A nanobody against ribosomal protein bS20

The target is small ribosomal subunit protein bS20 from Bdellovibrionales.

Target sequence: MANHKSSVKRTRQTIKKQARNHVHKKEVGTFEKKLRAAISEKASDTALSLLKVFSKKINTAAQKGLFHQNKVARKVSRLAKQVNSLS

Starting nanobody, numbered sequentially along the chain: EVQLVESGGGLVRAGGSLRLSCAASLRTSDFEIIGFGWFRQDPGKEREFVAAIGWITGRTSYPDSVKGRFTISKDNARNAVYLQMNNLKPEDTAVYYCAVRLLDDRLIEFFLYWGQGTQVTVSS

This is the structural model for those sequences.
């Protein structure tokens, strides 16, 4: 009886965490799409502002374990190089 | 939430100079300034682009009608931009509007805010 209720509570907590993680990943993905669009359009100040926000959000997500930190660092570095080349 | 205060307009004779100022007051830290622009408008017409400056790069843009006569500059510490208008002509007479382009980092959306405008009159 008690173990059954505890199991249900843990399942609901896992579902709630997964929903929050999905929102965070979607947010990062949206910023990346807008950043890549700004790079393609050669909109330097737009791209620089988006890179600043993107870097903050993807690094926060990596600290939460949603992305591998080495892959995050490489992605941020490659995008920063592209943004800086627009000047 | 966002307020733009323009100043520096007035009456000047042809060949004269004016300096417009625009300061942005941001009520929250969730906005990133992308850039500022100056536009001008005669009554009943569309606003005409006059000058723009990128907030990070400082890159400027002007149409041919004002290039070489008008200079936009910025002061990042004051959230302010300036338009130096030299060799003014009667056709430069208009209401001049400041605009700021912002990124809302919560909504991932861009917004454009306008000032109330300042009158510039150039007499021959």
């Amino acid at each position: 009886m008690a173990n059954h209720k505890s199991s249900v509570k843990r399942t609901r907590q896992t579902i709630k965490k997964q929903a929050r993680n999905h929102v965070h990943k979607k947010e990062v993905g949206t910023f990346e799409k807008k950043l890549r669009a700004a790079i393609s359009e050669k909109a330097s100040d737009t791209a620089l502002s988006l890179l600043k926000v993107f870097s903050k959000k993807i690094n926060t997500a990596a600290q939460k374990g949603l992305f591998h930190q080495n892959k995050v660092a490489r992605k941020v570095s490659r995008l920063a190089k592209q943004v800086n080349s627009l000047s | 939430e966002v307020q733009l205060v323009e100043s520096g307009g007035g009456l000047v004779r042809a060949g004269g100079s004016l300096r417009l100022s625009c300061a942005a007051s941001l009520r929250t830290s969730d906005f990133e300034i992308i850039g500022f622009g100056w536009f001008r408008q005669d009554p009943g017409k569309e606003r005409e682009f006059v000058a723009a400056i990128g907030w990070i790069t400082g890159r400027t843009s002007y149409p041919d009608s004002v290039k070489g006569r008008f200079t936009i500059s910025k002061d990042n510490a004051r959230n302010a931009v300036y338009l130096q208008m030299n060799n003014l002509k009667p056709e430069d007479t208009a209401v001049y509007y400041c605009a700021v382009r912002l990124l809302d980092d919560r909504l991932i959306e861009f917004f454009l805010y306008w000032g109330q405008g300042t009158q510039v009159t150039v007499s021959s």

All structures and binding outcomes here are computed predictions, and none has been tested experimentally.

Step 1. Introduced into the starting design, Ile34Leu in CDR1 and Thr57Ser in CDR2 produce a loss in predicted binding. Both substitutions are conservative, but neither the start nor the variant docks convincingly, so contacts cannot explain the difference. The starting design remains the parent sequence.

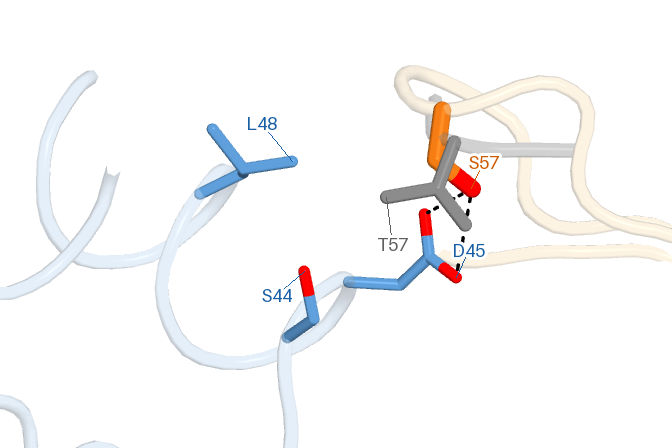
Thr57Ser is shown with target Ser44, Asp45 and Leu48, with the old side chain gray, the new one orange and target residues blue. Only one of the repeated predictions is pictured each time, with dashes for its possible hydrogen bonds; the text follows the consensus of the predictions, so the two can differ.

Step 2. If the binder is given Glu32Gln and Ile34Ser, it is expected to bind worse. These substitutions remove a negative charge and a hydrophobic side chain from CDR1. There is still no reliable pose to interpret, and the parent sequence stands.

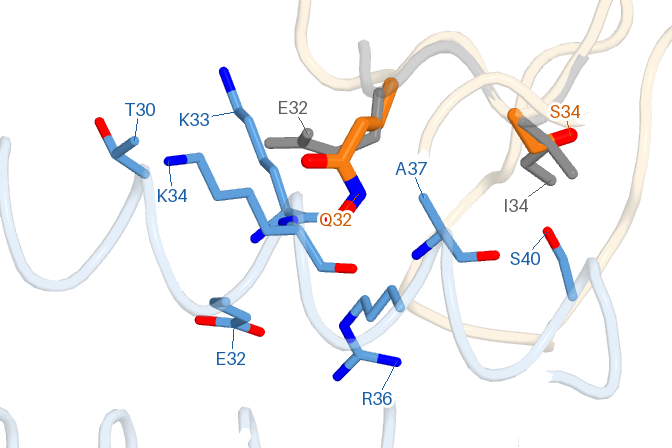
Glu32Gln and Ile34Ser are shown with target Thr30, Lys33, Lys34 and Arg36, the old binder laid onto the new pose.

Step 3. For Ile56Leu and Thr57Ser in CDR2, with Asp105Leu and Leu112Gly in CDR3, predicted affinity is sharply up. A credible pose now emerges. Leu56 lies against target Leu48, Ser49 and Lys52, while Ser57 hydrogen-bonds to target Asp45. Leu105 meets target Phe31 and Val53, a hydrophobic patch that plausibly suits leucine better than charged aspartate. Gly112 makes no lasting contact. No single substitution can take the credit, and all four enter the parent sequence.

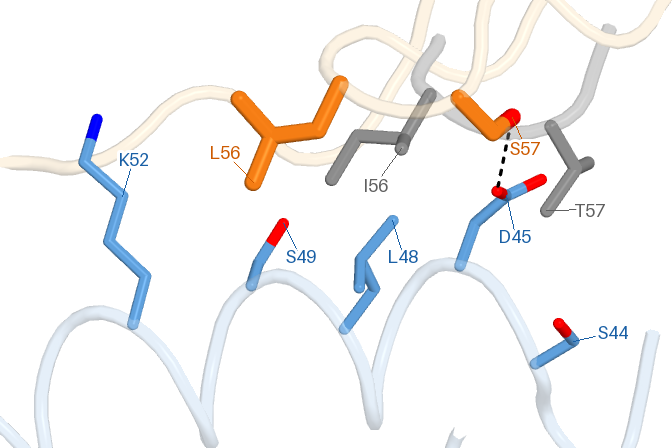
Ile56Leu and Thr57Ser are shown with target Ser44, Asp45, Leu48, Ser49 and Lys52.

Step 4. Under Phe110Leu and Phe111Lys in CDR3, predicted affinity goes up. Phe110 touches target Thr46 and Leu50, whereas the smaller leucine keeps only Thr46. Position 111 has no persistent contact either way, and lysine may suit a spot outside the interface. Elsewhere, binder Leu103 gains target Val53 and binder Leu56 loses target Ser49. These shifts do not clearly explain the gain, but both substitutions carry forward.

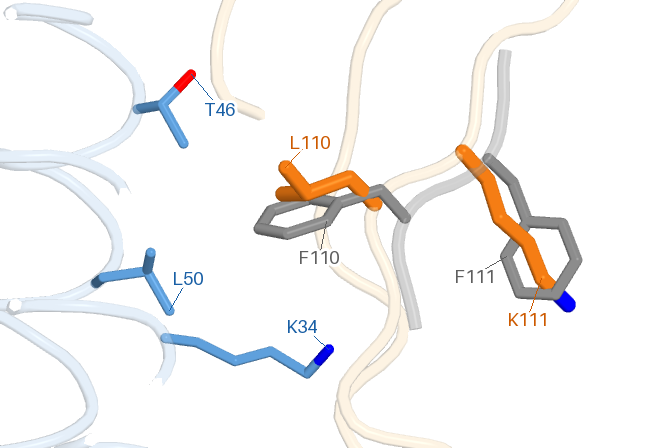
Phe110Leu and Phe111Lys are shown with target Lys34, Thr46 and Leu50.

Step 5. When Leu56Tyr is introduced into the parent sequence, modelled binding declines steeply. Leucine rests on target Leu48 and Lys52. Tyrosine keeps Lys52, hydrogen-bonds to it and reaches Ser49, but gives up Leu48. Binder Glu32 also loses its packing against target Lys52. The new hydrogen bond apparently cannot repay the nonpolar contact that the bulkier ring disturbs, so Leu56 stays.

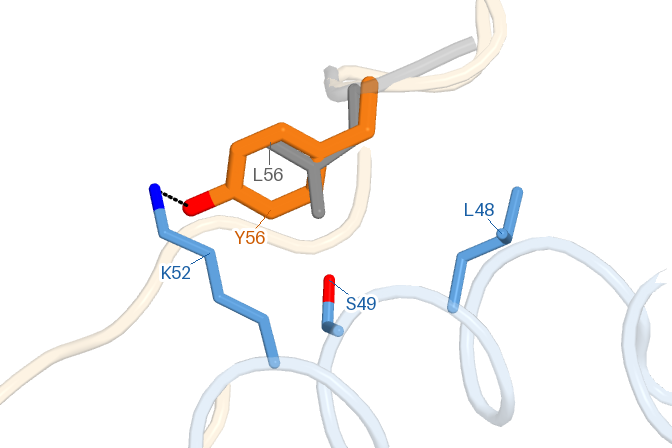
Leu56Tyr is shown with target Leu48, Ser49 and Lys52.

Step 6. Together, Ile33Tyr, Ile34Lys, Arg59Ser and Ile108His produce a large loss in predicted binding. In the parent sequence, Ile33 grazes target Ser49, Ile34 sits on target Asp45 and Thr46, and Arg59 hydrogen-bonds to target Ser44. Ile108 in CDR3 spans target Glu27, Thr30, Phe31 and Lys34, with a backbone hydrogen bond to that lysine. The variant has no dependable pose and is discarded. Making two packing isoleucines polar is a plausible cause, though none of the substitutions is isolated.

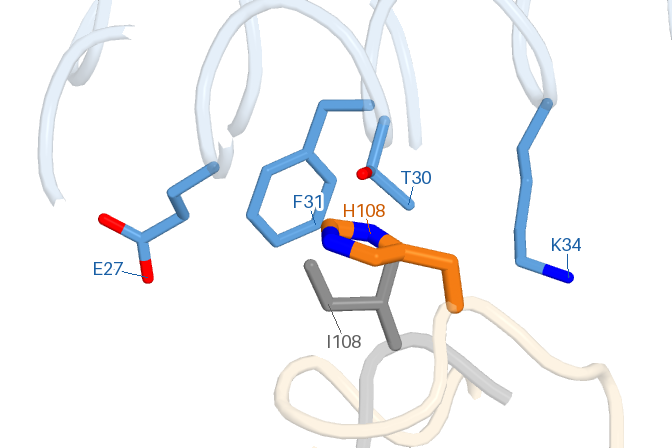
Ile108His is shown with target Glu27, Thr30, Phe31 and Lys34, the variant laid onto the earlier design's pose.

Step 7. Given Leu105Phe, the binder is predicted to bind far worse. Leucine touches both Phe31 and Val53 of the target, while phenylalanine retains only Val53. Both side chains are hydrophobic, so the likely problem is shape: a flat, rigid ring seems unable to fit where branched leucine does. Leu105 is kept.

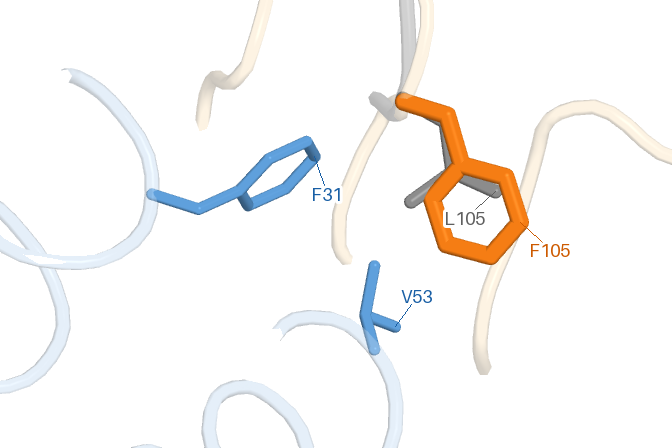
Leu105Phe is shown with target Phe31 and Val53.

Step 8. With Leu103Ile in CDR3, the affinity prediction is up. Leucine contacts target Leu50 and Val53, and isoleucine keeps Leu50 while trading Val53 for Ser49. The two are isomers, so branching nearer the backbone probably fits this stretch of target helix better. Ile103 joins the parent sequence.

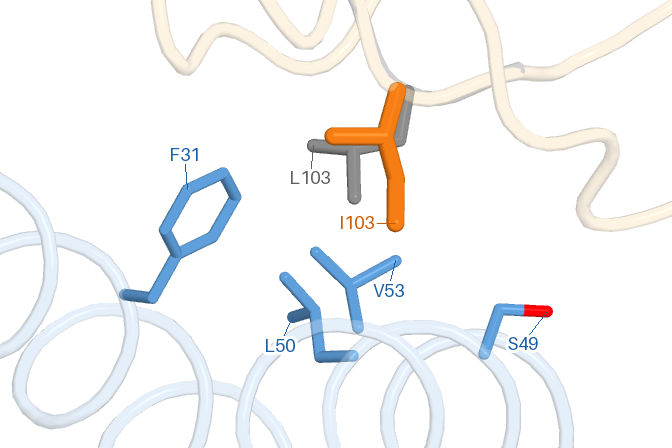
Leu103Ile is shown with target Phe31, Ser49, Leu50 and Val53.

Step 9. Under Ile34Gln, computed affinity goes down sharply. Isoleucine packs against target Asp45 and Thr46, but with glutamine the binder finds no convincing pose. Even polar target residues offer carbon surfaces, and a compact hydrophobic side chain probably covers these better than a flexible amide. Ile34 remains.

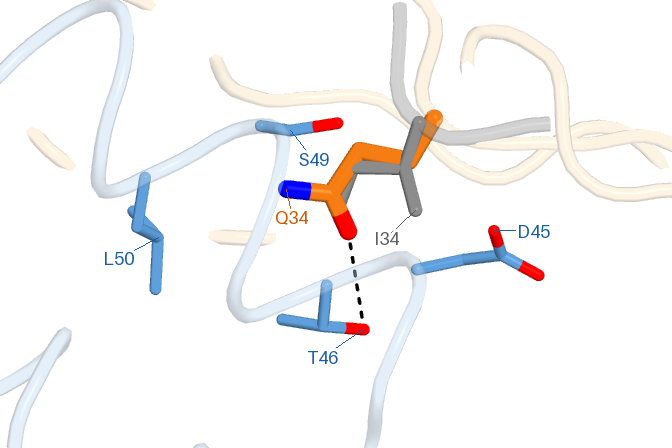
Ile34Gln is shown with target Asp45, Thr46, Ser49 and Leu50.

Step 10. When Ile33Tyr in CDR1 and Arg101Ser in CDR3 are introduced, predicted binding falls markedly. Position 33 keeps its hydrogen bond to target Ser49, which uses the binder's backbone. Serine at 101 loses only arginine's glancing contact with target Thr46. So small a change in contacts does not account for the drop, and the pair is dropped.

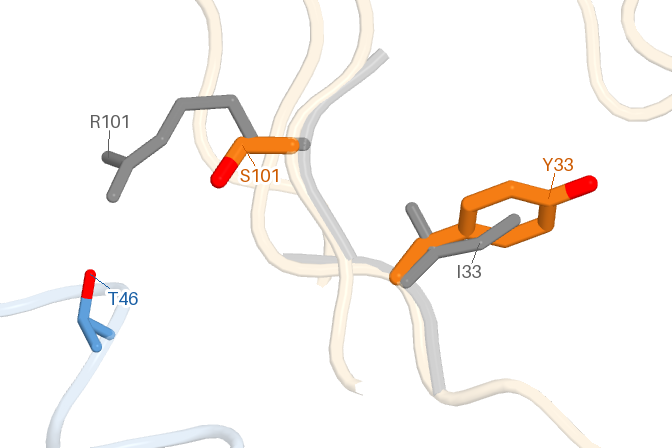
Ile33Tyr and Arg101Ser are shown with target Thr46.

Step 11. Introduced into the parent sequence, Arg59Asn in CDR2 produces essentially no net change in predicted binding. Arginine forms a salt bridge with target Asp45, while the shorter, neutral asparagine makes no regular contact. The bridge seems to add little, perhaps because water competes for both charges. With nothing gained, Arg59 stays.

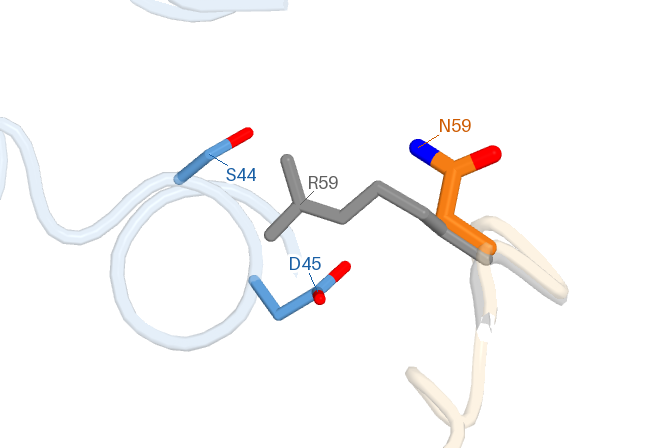
Arg59Asn is shown with target Ser44 and Asp45.

Step 12. If the binder is given Leu105Phe and Ile108Val, it is expected to bind much worse. Phe105 again holds target Val53 but loses Phe31. Valine, one carbon shorter than isoleucine, keeps target Thr30, Phe31 and Lys34 but no longer reaches Glu27. Since Leu105Phe alone is already costly in step 7, valine's own effect is unclear. Neither is adopted.

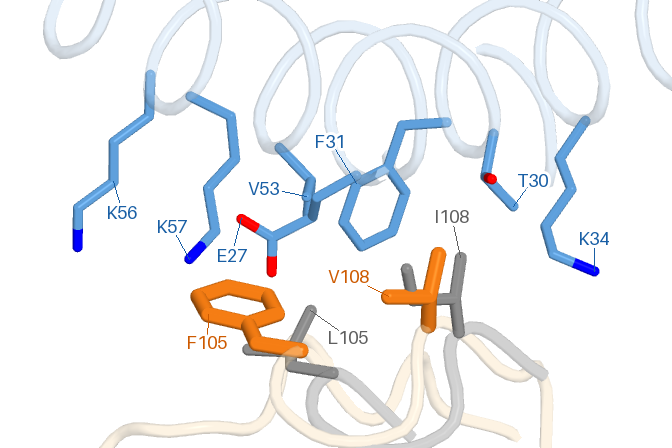
Ile108Val and Leu105Phe are shown with target Glu27, Thr30, Phe31, Lys34 and Val53.

Step 13. For Gly54Lys in CDR2, predicted affinity is far down. Glycine just brushes target Asp45, so a lysine might seem well placed for a salt bridge. Instead the binder adopts a different pose, with Lys54 against Ser87 at the target's C-terminus. The original arrangement may accommodate a long side chain poorly, and Gly54 is retained.

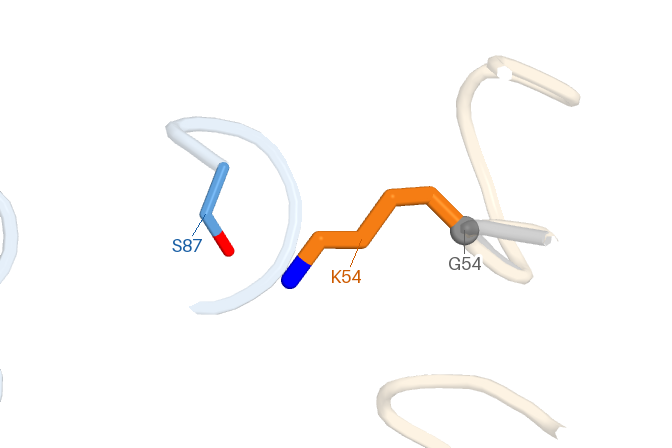
Gly54Lys is shown with target Ser87, the old binder laid onto the new pose.

Step 14. Under Ile34Leu, modelled affinity drops steeply. Leucine keeps target Thr46 but loses Asp45. Binder Ile33 also loses its backbone hydrogen bond to target Ser49, although binder Leu56 regains contact with that serine. This suggests that isoleucine's branching helps seat CDR1, and that hydrophobicity alone is insufficient. The parent sequence is unchanged.

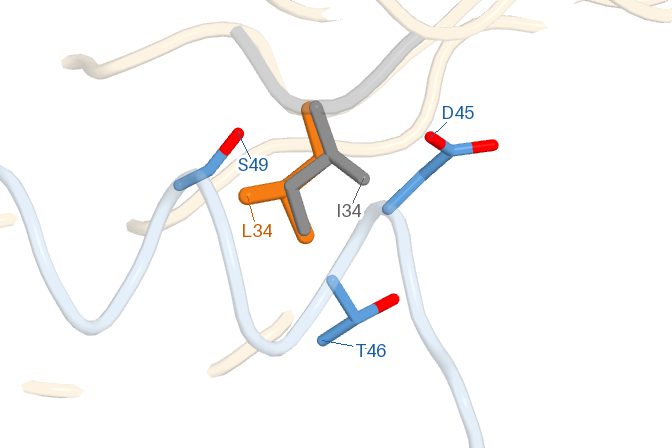
Ile34Leu is shown with target Asp45, Thr46 and Ser49.

Step 15. When Ile33Ala, Gly54Tyr, Arg59Gly and Leu105Ser are introduced, predicted binding declines greatly. Ala33 preserves the backbone bond to target Ser49, Tyr54 leans on target Asp45, and Gly59 gives up the salt bridge. Ser105 only skims target Phe31, Val53 and Lys57. Binder Ile103 gains target Phe31 and Val53 and binder Leu56 gains Ser49, but binder Ile34 loses Asp45 and binder Leu110 loses Thr46. Weaker packing at 105 and crowding at 54 may both contribute, and the set is rejected.

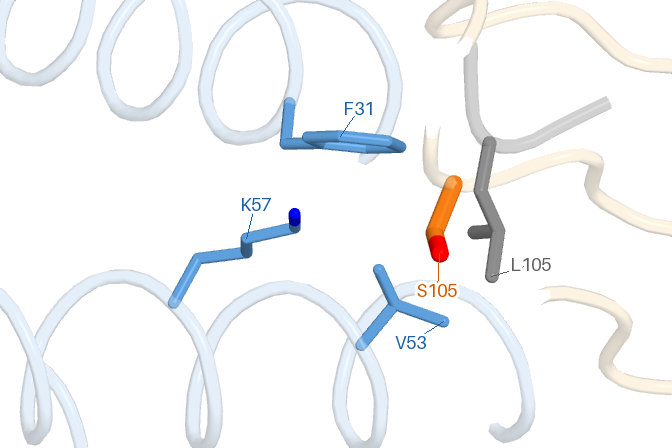
Leu105Ser is shown with target Phe31, Val53 and Lys57.

Step 16. Introduced together, Ser57Tyr, Arg101Asn, Leu105Asn and Ile108Val produce a large loss in predicted binding. They alter the residues that hydrogen-bond to target Asp45, graze Thr46 and pack around Phe31, and no trustworthy pose remains. Polar asparagine at 105 probably suits its hydrophobic patch poorly, but the effects cannot be separated. None is kept.

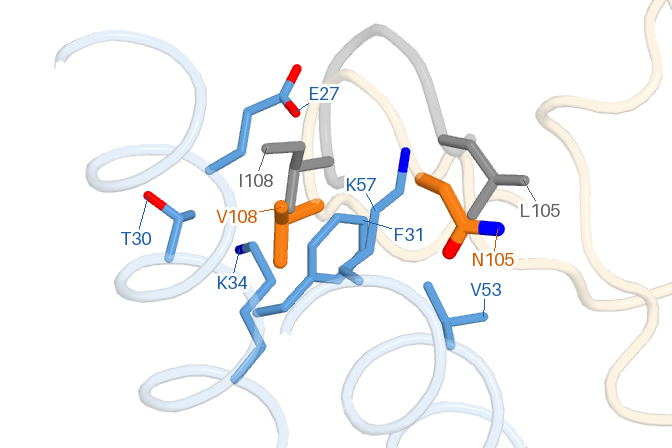
Ile108Val and Leu105Asn are shown with target Glu27, Thr30, Phe31, Lys34 and Val53, the variant laid onto the earlier design's pose.

The best design is the one from step 8, carrying Ile56Leu, Thr57Ser, Leu103Ile, Asp105Leu, Phe110Leu, Phe111Lys and Leu112Gly. Its interface is modelled with confidence, and it is predicted to bind far better than the start.

Final sequence: EVQLVESGGGLVRAGGSLRLSCAASLRTSDFEIIGFGWFRQDPGKEREFVAAIGWLSGRTSYPDSVKGRFTISKDNARNAVYLQMNNLKPEDTAVYYCAVRLIDLRLIELKGYWGQGTQVTVSS

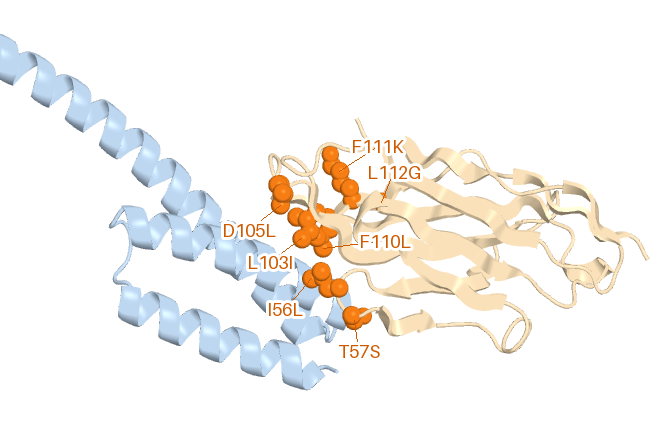
The final complex shows the target in pale blue and the binder in pale orange, with side chains that differ from the start as orange spheres.

Against this helical surface, the predictions favor branched aliphatic side chains of closely matched shape. In CDR3, that means Leu105 on target Phe31 and Val53, and Ile103 on target Ser49 and Leu50. Ile108 covers target Glu27, Thr30, Phe31 and Lys34, and Leu110 touches target Thr46, though neither position is tested alone. The other loops supply Ile34 on target Asp45 and Thr46, and Leu56 on target Leu48 and Lys52.

Polar contacts complete the modelled interface: binder Glu32 forms a salt bridge with target Lys52, the backbone of binder Ile33 bonds to target Ser49, and binder Ser57 bonds to target Asp45. The salt bridge from binder Arg59 appears dispensable. The predictions argue against aromatic rings at binder positions 56 and 105, lysine in place of Gly54, and glutamine or even leucine in place of Ile34.